Target: GIY-YIG nuclease family protein, from Archaea.

Target sequence: MKGSYLLMLILEDDTNMRIGKLGNFSFNNGYYCYTGSALSGLKPRLERHIKKHKKNRWHIDYFRENATIYGSFTFISEERLECKINDIVAVLADCQPVRGFGSSDCSCFSHLNYFLHNPLKKLTQSLRRFSRESNFTLRFERFIE

Starting binder, a minibinder of 63 residues: MTEEEIARLSPHERKIYFLYELAAESRASGLNPRIRITFYPDGSVILRIDFPDGFTEIYRIRR

The structures here are modelled, and whether a replacement helps, hurts or leaves binding unchanged is likewise a computed judgment, not a measurement.

## Trial 1: K15Y/R60I

The first trial changes two binder residues. Lys15, on helix 2, rests against the target's Ile144 and Glu145. Arg60, on strand 3, forms a salt bridge with the target's Glu141, touches Phe143, and shares backbone hydrogen bonds with Arg142 and Ile144.

The pair is predicted to bind worse than the starting design, which remains the running best. Tyr15 keeps both of the old contacts. Ile60 keeps the backbone hydrogen bonds and Phe143 but loses Glu141 altogether. A likely reason is that an uncharged, nonpolar side chain cannot replace the salt bridge, though the trial does not separate the two replacements.

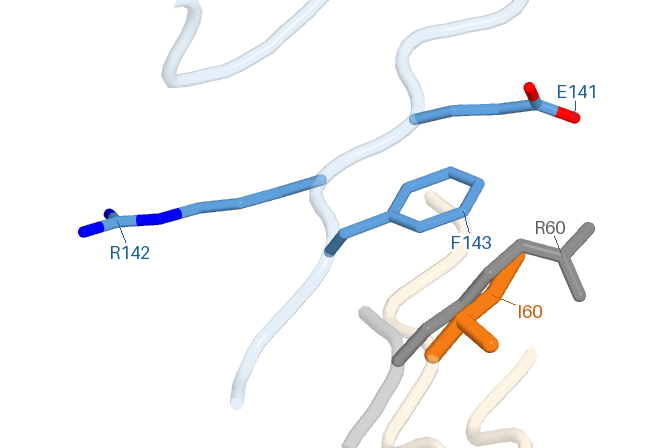
Close-up of R60I, with the old side chain in gray, the new one in orange and the target's Glu141, Arg142 and Phe143 in blue. Each close-up shows one of several predicted models, with close polar atoms joined by dashes; the text counts only contacts that most of the models share.

## Trial 2: R48Y/Y59R

Arg48, on the binder's strand 2, sits near the target's Arg139, a pairing of like charges. Tyr59, on strand 3, lies against the target's Phe140, Arg142 and Ile144.

By the model, this version is less likely to bind than the running best, and neither replacement is kept. Tyr48 removes the charge clash but finds no lasting contact of its own. Arg59 loses Phe140 and now places its positive charge close to the target's Arg142. That new repulsion may outweigh the relief at position 48. The binder's Phe18 and Phe55 also lose some of their contacts.

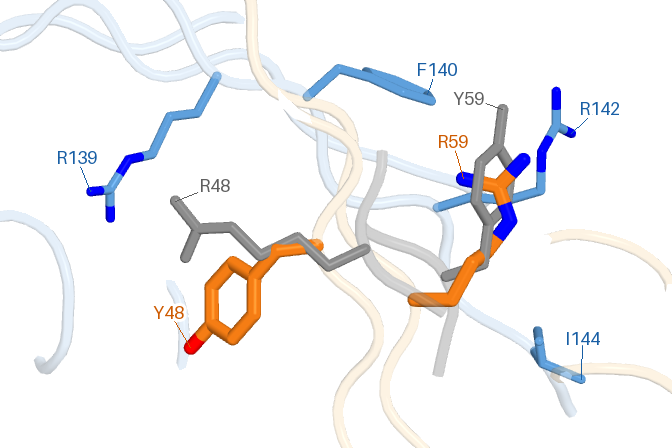
Close-up of Y59R and R48Y, with the target's Arg139, Phe140, Arg142 and Ile144.

## Trial 3: K15H/F55L

Lys15 is replaced again, still from its place beside the target's Ile144 and Glu145. Phe55, on strand 3, has the widest set of contacts in the binder: the target's Phe73, Thr124, Arg128, Leu138, Arg139 and Phe140.

The computed verdict is roughly level with the running best, so the pair is not carried forward. The binder, however, docks differently. His15 now meets the target's Arg142, including through a hydrogen bond, while Leu55 sits against Arg132 and Asn135. A similar ranking from a different pose says little about whether leucine can do phenylalanine's job in the original site.

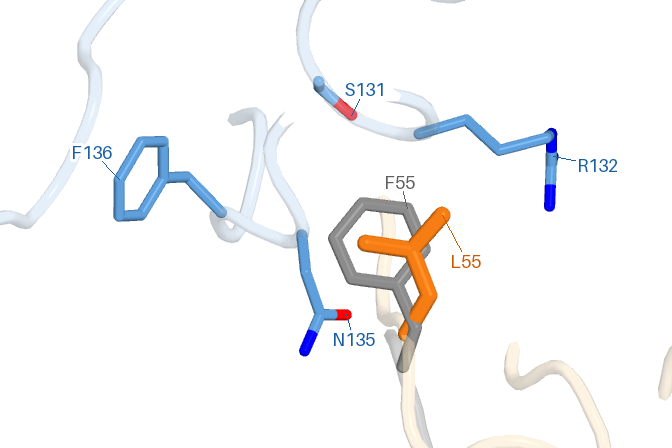
Close-up of F55L, the old binder laid onto the new pose, with the target's Ser131, Arg132, Asn135 and Phe136.

## Trial 4: K15R/R60Y

Both positions start from the original residues: Lys15 beside the target's Ile144 and Glu145, and Arg60 in its salt bridge with Glu141 and in contact with Phe143.

Together, the replacements are predicted to bind better, and both enter the running best. Arg15 retains its predecessor's contacts and positive charge. Tyr60 gives up the salt bridge but still touches Glu141 and Phe143, and the backbone hydrogen bonds to Arg142 and Ile144 survive. The aromatic ring probably suits Phe143 while staying polar enough to sit beside Glu141. How much each replacement contributes is unknown.

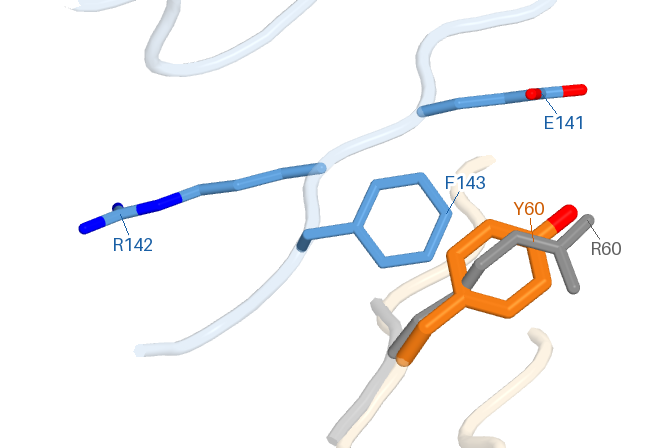
Close-up of R60Y, with the target's Glu141, Arg142 and Phe143.

## Trial 5: Y59K/Y60Q

This trial replaces neighboring tyrosines on strand 3. Tyr59 covers the target's Phe140, Arg142 and Ile144; Tyr60 touches Glu141 and Phe143 and pairs through its backbone with Arg142 and Ile144.

The double replacement is computed to be strongly unfavorable, and the running best stands. The model no longer places the binder with any confidence, so there are no new contacts to interpret. Losing two aromatic rings at once, with a positive charge added near the target's Arg142, is a plausible cause.

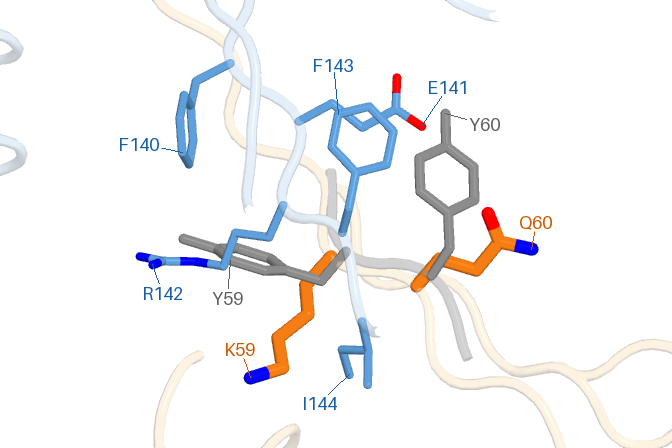
Close-up of Y60Q and Y59K, with the target's Phe140, Glu141, Arg142, Phe143 and Ile144.

## Trial 6: L19D/F55D

Leu19, on helix 2, makes only a glancing contact with the target's Ile144. Phe55 still holds its broad patch from Phe73 to Phe140.

The pair is predicted to weaken binding greatly and is dropped. The binder moves to a different pose, in which neither aspartate keeps a lasting contact with the target. The simplest inference is that a small, charged side chain cannot fill the place of a large aromatic one at position 55, although L19D may add to the damage.

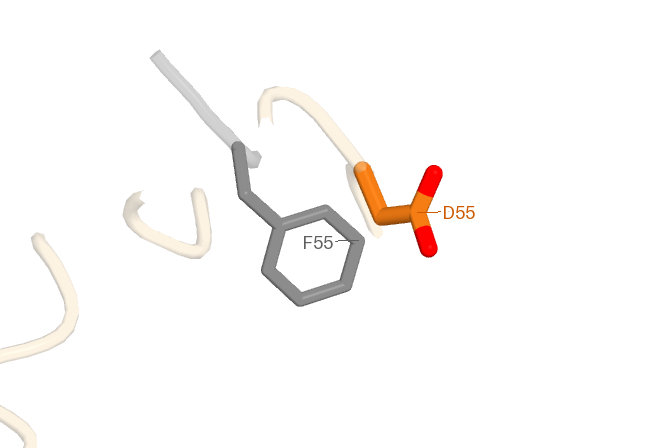
Close-up of F55D, the old binder laid onto the new pose, with no target residue close enough to be drawn.

## Trial 7: R15I/F55V/T56E/Y60K

Four binder residues change. Arg15 touches the target's Ile144 and Glu145, and Phe55 covers its usual patch. Thr56 pairs through its backbone with the target's Leu138 and Phe140, and Tyr60 meets Glu141 and Phe143.

The set is predicted to be very harmful, so the running best is unchanged. No trustworthy pose emerges, and the contacts cannot say which replacement matters most. One candidate is the loss of aromatic surface at both 55 and 60.

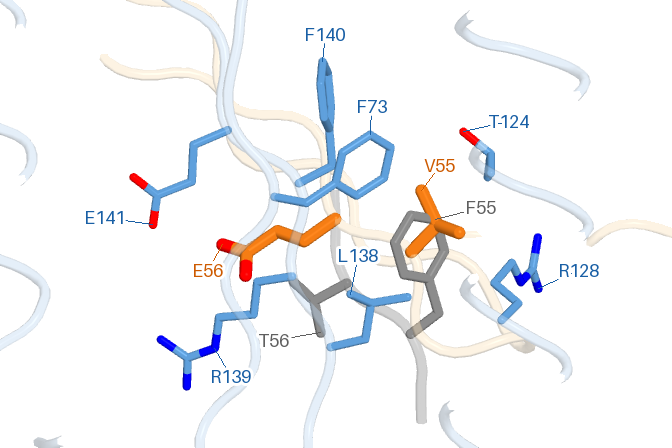
Close-up of F55V and T56E, the variant laid onto the earlier design's pose, with the target's Phe73, Thr124, Arg128, Leu138, Arg139, Phe140 and Glu141.

## Trial 8: R15H/F18M/T56Y

Arg15 and Phe18 share helix 2, where both touch the target's Ile144 and Arg15 also reaches Glu145. Thr56 contributes backbone hydrogen bonds to Leu138 and Phe140.

The model expects weaker binding, and all three are set aside. The helix looks little disturbed: His15 keeps its neighbors and gains a hydrogen bond to the backbone of Glu145, and Met18 still meets Ile144. At position 56, the tyrosine touches the target's Arg139, but the backbone hydrogen bond to Leu138 is gone. The larger side chain may disturb the strand pairing, a tentative reading with three replacements made together.

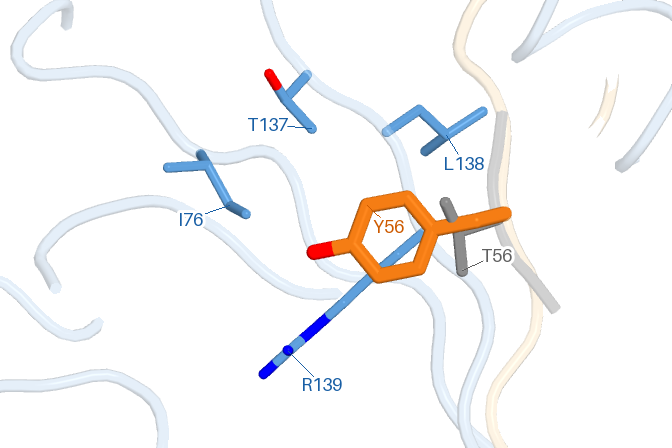
Close-up of T56Y, with the target's Ile76, Thr137, Leu138 and Arg139.

## Trial 9: E57D/I58R/I61L

All three residues lie on strand 3. Glu57 grazes the target's Phe140. Ile58 touches Glu141 and pairs through its backbone with Phe140 and Arg142, while Ile61 rests on Ile144.

This version is much less likely to bind, by the model, and the running best holds. Confidence in the pose is lost, so no new contacts can be read. I58R is the largest chemical change, putting a charged side chain where a nonpolar one sat, but nothing here isolates it.

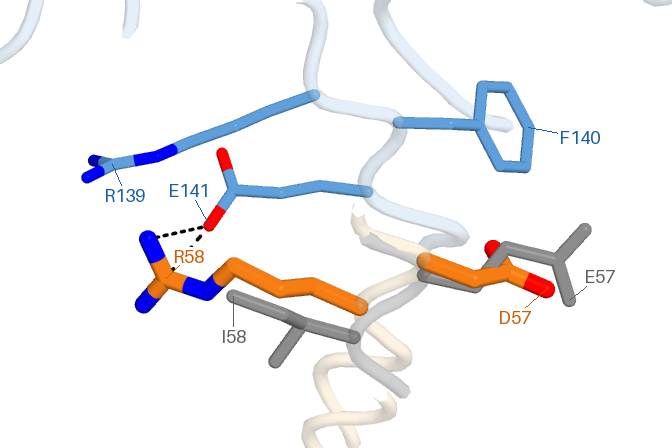
Close-up of I58R and E57D, with the target's Arg139, Phe140 and Glu141.

## Trial 10: D53N/F55I

Asp53, in the loop before strand 3, forms a salt bridge with the target's Arg128. Phe55 again starts from its broad patch, which includes that same arginine.

The pair is computed to be unfavorable and is not carried forward. The binder adopts another pose, with Asn53 only grazing the target's Asn135 and Ile55 against Arg132 and Asn135. Asparagine lacks the negative charge that pairs with Arg128, and isoleucine lacks an aromatic ring; either loss could contribute.

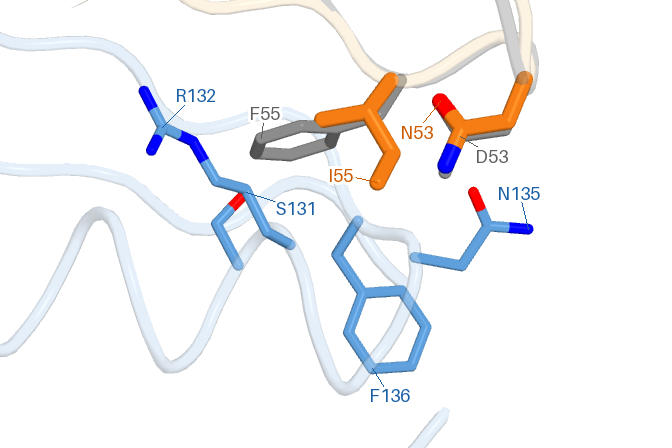
Close-up of F55I and D53N, the old binder laid onto the new pose, with the target's Ser131, Arg132, Asn135 and Phe136.

## Trial 11: E13D/F18R/F55H/Y60R

Glu13, on helix 2, has no lasting contact with the target. Phe18 rests on Ile144, Phe55 covers its patch, and Tyr60 touches Glu141 and Phe143. Y60R restores the starting residue.

The four together are predicted to bind far worse, leaving the running best as it was. The pose cannot be trusted. Since the starting design carried Arg60, that reversal alone is unlikely to explain so large a drop. F18R, which brings positive charge toward the target's Arg142, and F55H, which puts a smaller, more polar ring in the patch, are likelier suspects.

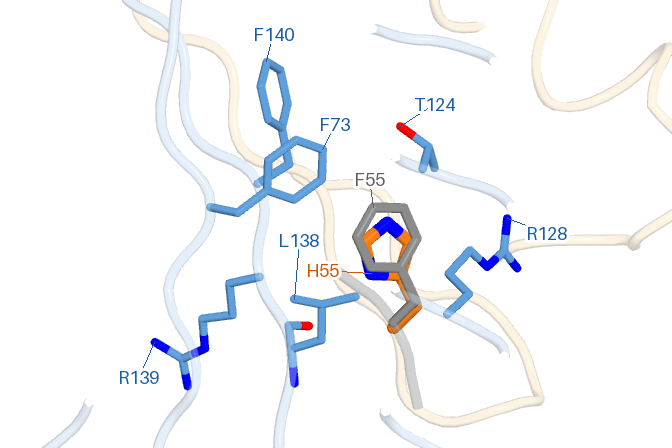
Close-up of F55H, the variant laid onto the earlier design's pose, with the target's Phe73, Thr124, Arg128, Leu138, Arg139 and Phe140.

## Trial 12: R15E/T56W/Y59I

Arg15 lies beside the target's Ile144 and Glu145. Thr56 supplies its two backbone hydrogen bonds, and Tyr59 covers Phe140, Arg142 and Ile144.

A large loss of binding is predicted, and none of the three is kept. Again the model gives no reliable placement. R15E would set a negative charge near the target's Glu145, a probable handicap, but the bulkier residue at 56 and the missing ring at 59 may matter as much.

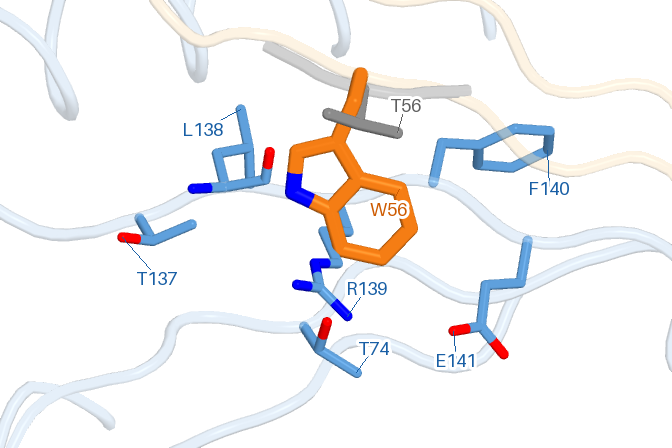
Close-up of T56W, the variant laid onto the earlier design's pose, with the target's Thr74, Thr137, Leu138, Arg139, Phe140 and Glu141.

## Trial 13: L22I/F51Y/F55Y

Leu22, on helix 2, makes no lasting target contact. Phe51, on strand 2, grazes the target's Arg128, and Phe55 covers the patch from Phe73 to Phe140.

The trio is predicted to strengthen binding and becomes part of the running best. Tyr55 keeps every former contact except Arg139. Tyr51 still grazes Arg128, Ile22 slightly touches Ile144, and the binder's Glu57 now meets Phe140. Tyrosine probably succeeds at 55 because it preserves a large aromatic ring; the contacts do not show where the gain comes from.

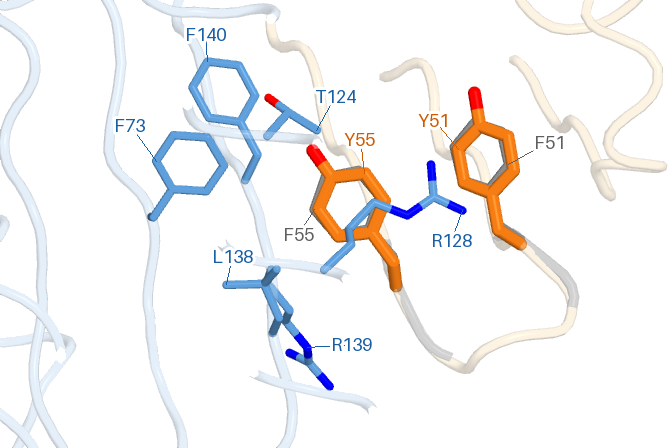
Close-up of F55Y and F51Y, with the target's Phe73, Thr124, Arg128, Leu138, Arg139 and Phe140.

## Trial 14: F18E/L31E/D42N/I61V

Phe18 and Ile61 both rest on the target's Ile144. Leu31, in a loop, grazes Arg128, and Asp42, in another loop, has no lasting contact.

Taken together, these replacements are predicted to be helpful, and all four are carried forward. Glu18 forms a salt bridge with the target's Arg142 and still touches Ile144; Glu31 forms another with Arg128. Val61 keeps its place on Ile144, and Asn42 remains without contact. Tyr51 now rests more firmly on Arg128, and Tyr60 gains a hydrogen bond to Glu141. The two new opposite-charge pairs are the likeliest source of the gain.

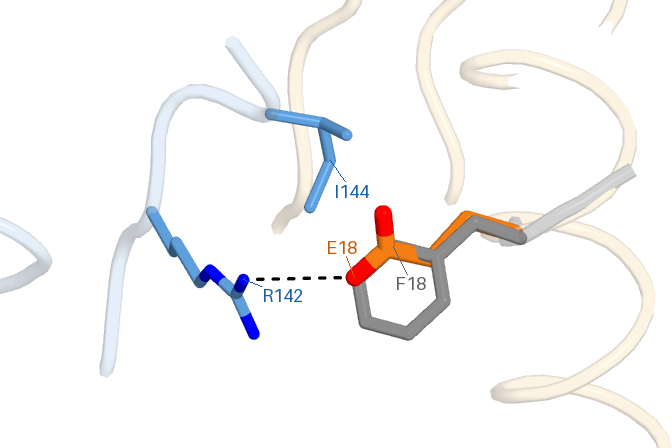
Close-up of F18E, with the target's Arg142 and Ile144.

## Trial 15: R15W/D53S

Arg15 keeps its contacts with the target's Ile144 and Glu145. Asp53 now forms salt bridges with both Arg128 and Arg132.

The model rates this pair far less likely to bind, and the running best is retained. The pose shifts: Trp15 touches Leu120 and Ile144, while Ser53 has no lasting contact. The binder's Glu25 and Glu31 form salt bridges with Arg128 and Arg132 respectively, yet the prediction is still much poorer. Losing Asp53's negative charge is a reasonable suspect, with R15W not excluded.

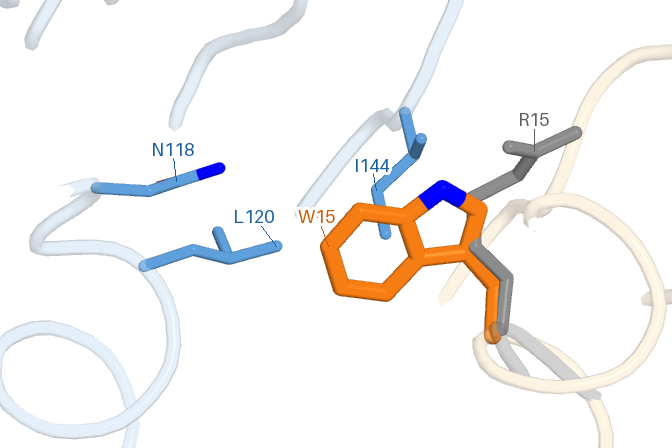
Close-up of R15W, the old binder laid onto the new pose, with the target's Asn118, Leu120 and Ile144.

## Trial 16: I6V/S26A/Y51F

Ile6, on helix 1, and Ser26, on helix 2, have no lasting target contact. Tyr51 rests on the target's Arg128.

The set is predicted to be harmless but no improvement, so it is not adopted. Val6 and Ala26 remain without contact, and Phe51 still lies on Arg128. The ring at position 51 probably matters more than its hydroxyl group.

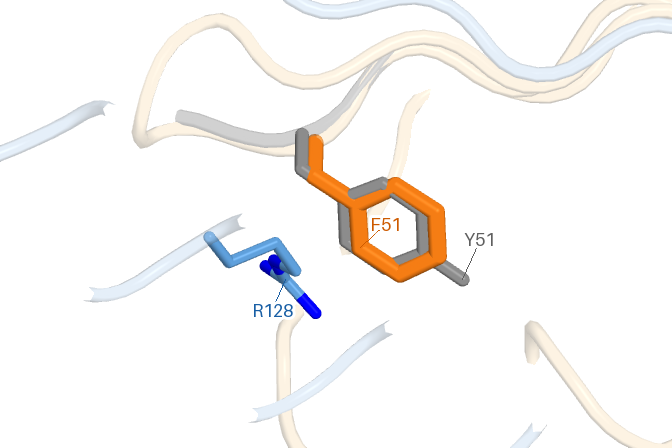
Close-up of Y51F, with the target's Arg128.

## The best design and what the target wants

The overall best is the design from trial 14, predicted to bind far better than the starting binder.

Final binder sequence: MTEEEIARLSPHERRIYELYEIAAESRASGENPRIRITFYPNGSVILRIDYPDGYTEIYYVRR

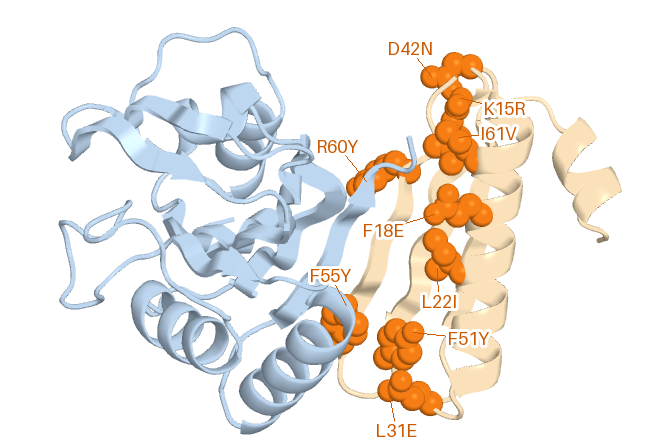
The whole final complex, with the target in pale blue, the binder in pale orange and the side chains that differ from the start as orange spheres.

The predictions favor a binder whose strand 3 pairs with the target's strand from Leu138 to Ile144. Position 55 appears to want a large aromatic residue, phenylalanine or tyrosine. Aspartate, valine, isoleucine and histidine all appear in losing sets, and leucine held level only in a different pose. Tyrosine is also favored at 59, where lysine, arginine and isoleucine accompany losses, and at 60, beside Glu141 and Phe143. Threonine at 56 is the safe choice, since every bulkier replacement there came in a losing set. Valine or isoleucine suits 61.

Charge should complement the target's arginines: aspartate at 53 and glutamate at 31 face Arg128, and glutamate at 18 faces Arg142. An aromatic residue at 51 also suits Arg128. Near Glu145, position 15 favors arginine, with lysine workable. The patterns to avoid are added positive charge near Arg142, negative charge near Glu145, and small or nonaromatic side chains at 55. Because replacements were always tested in groups, these are preferences for single positions, not proven rules.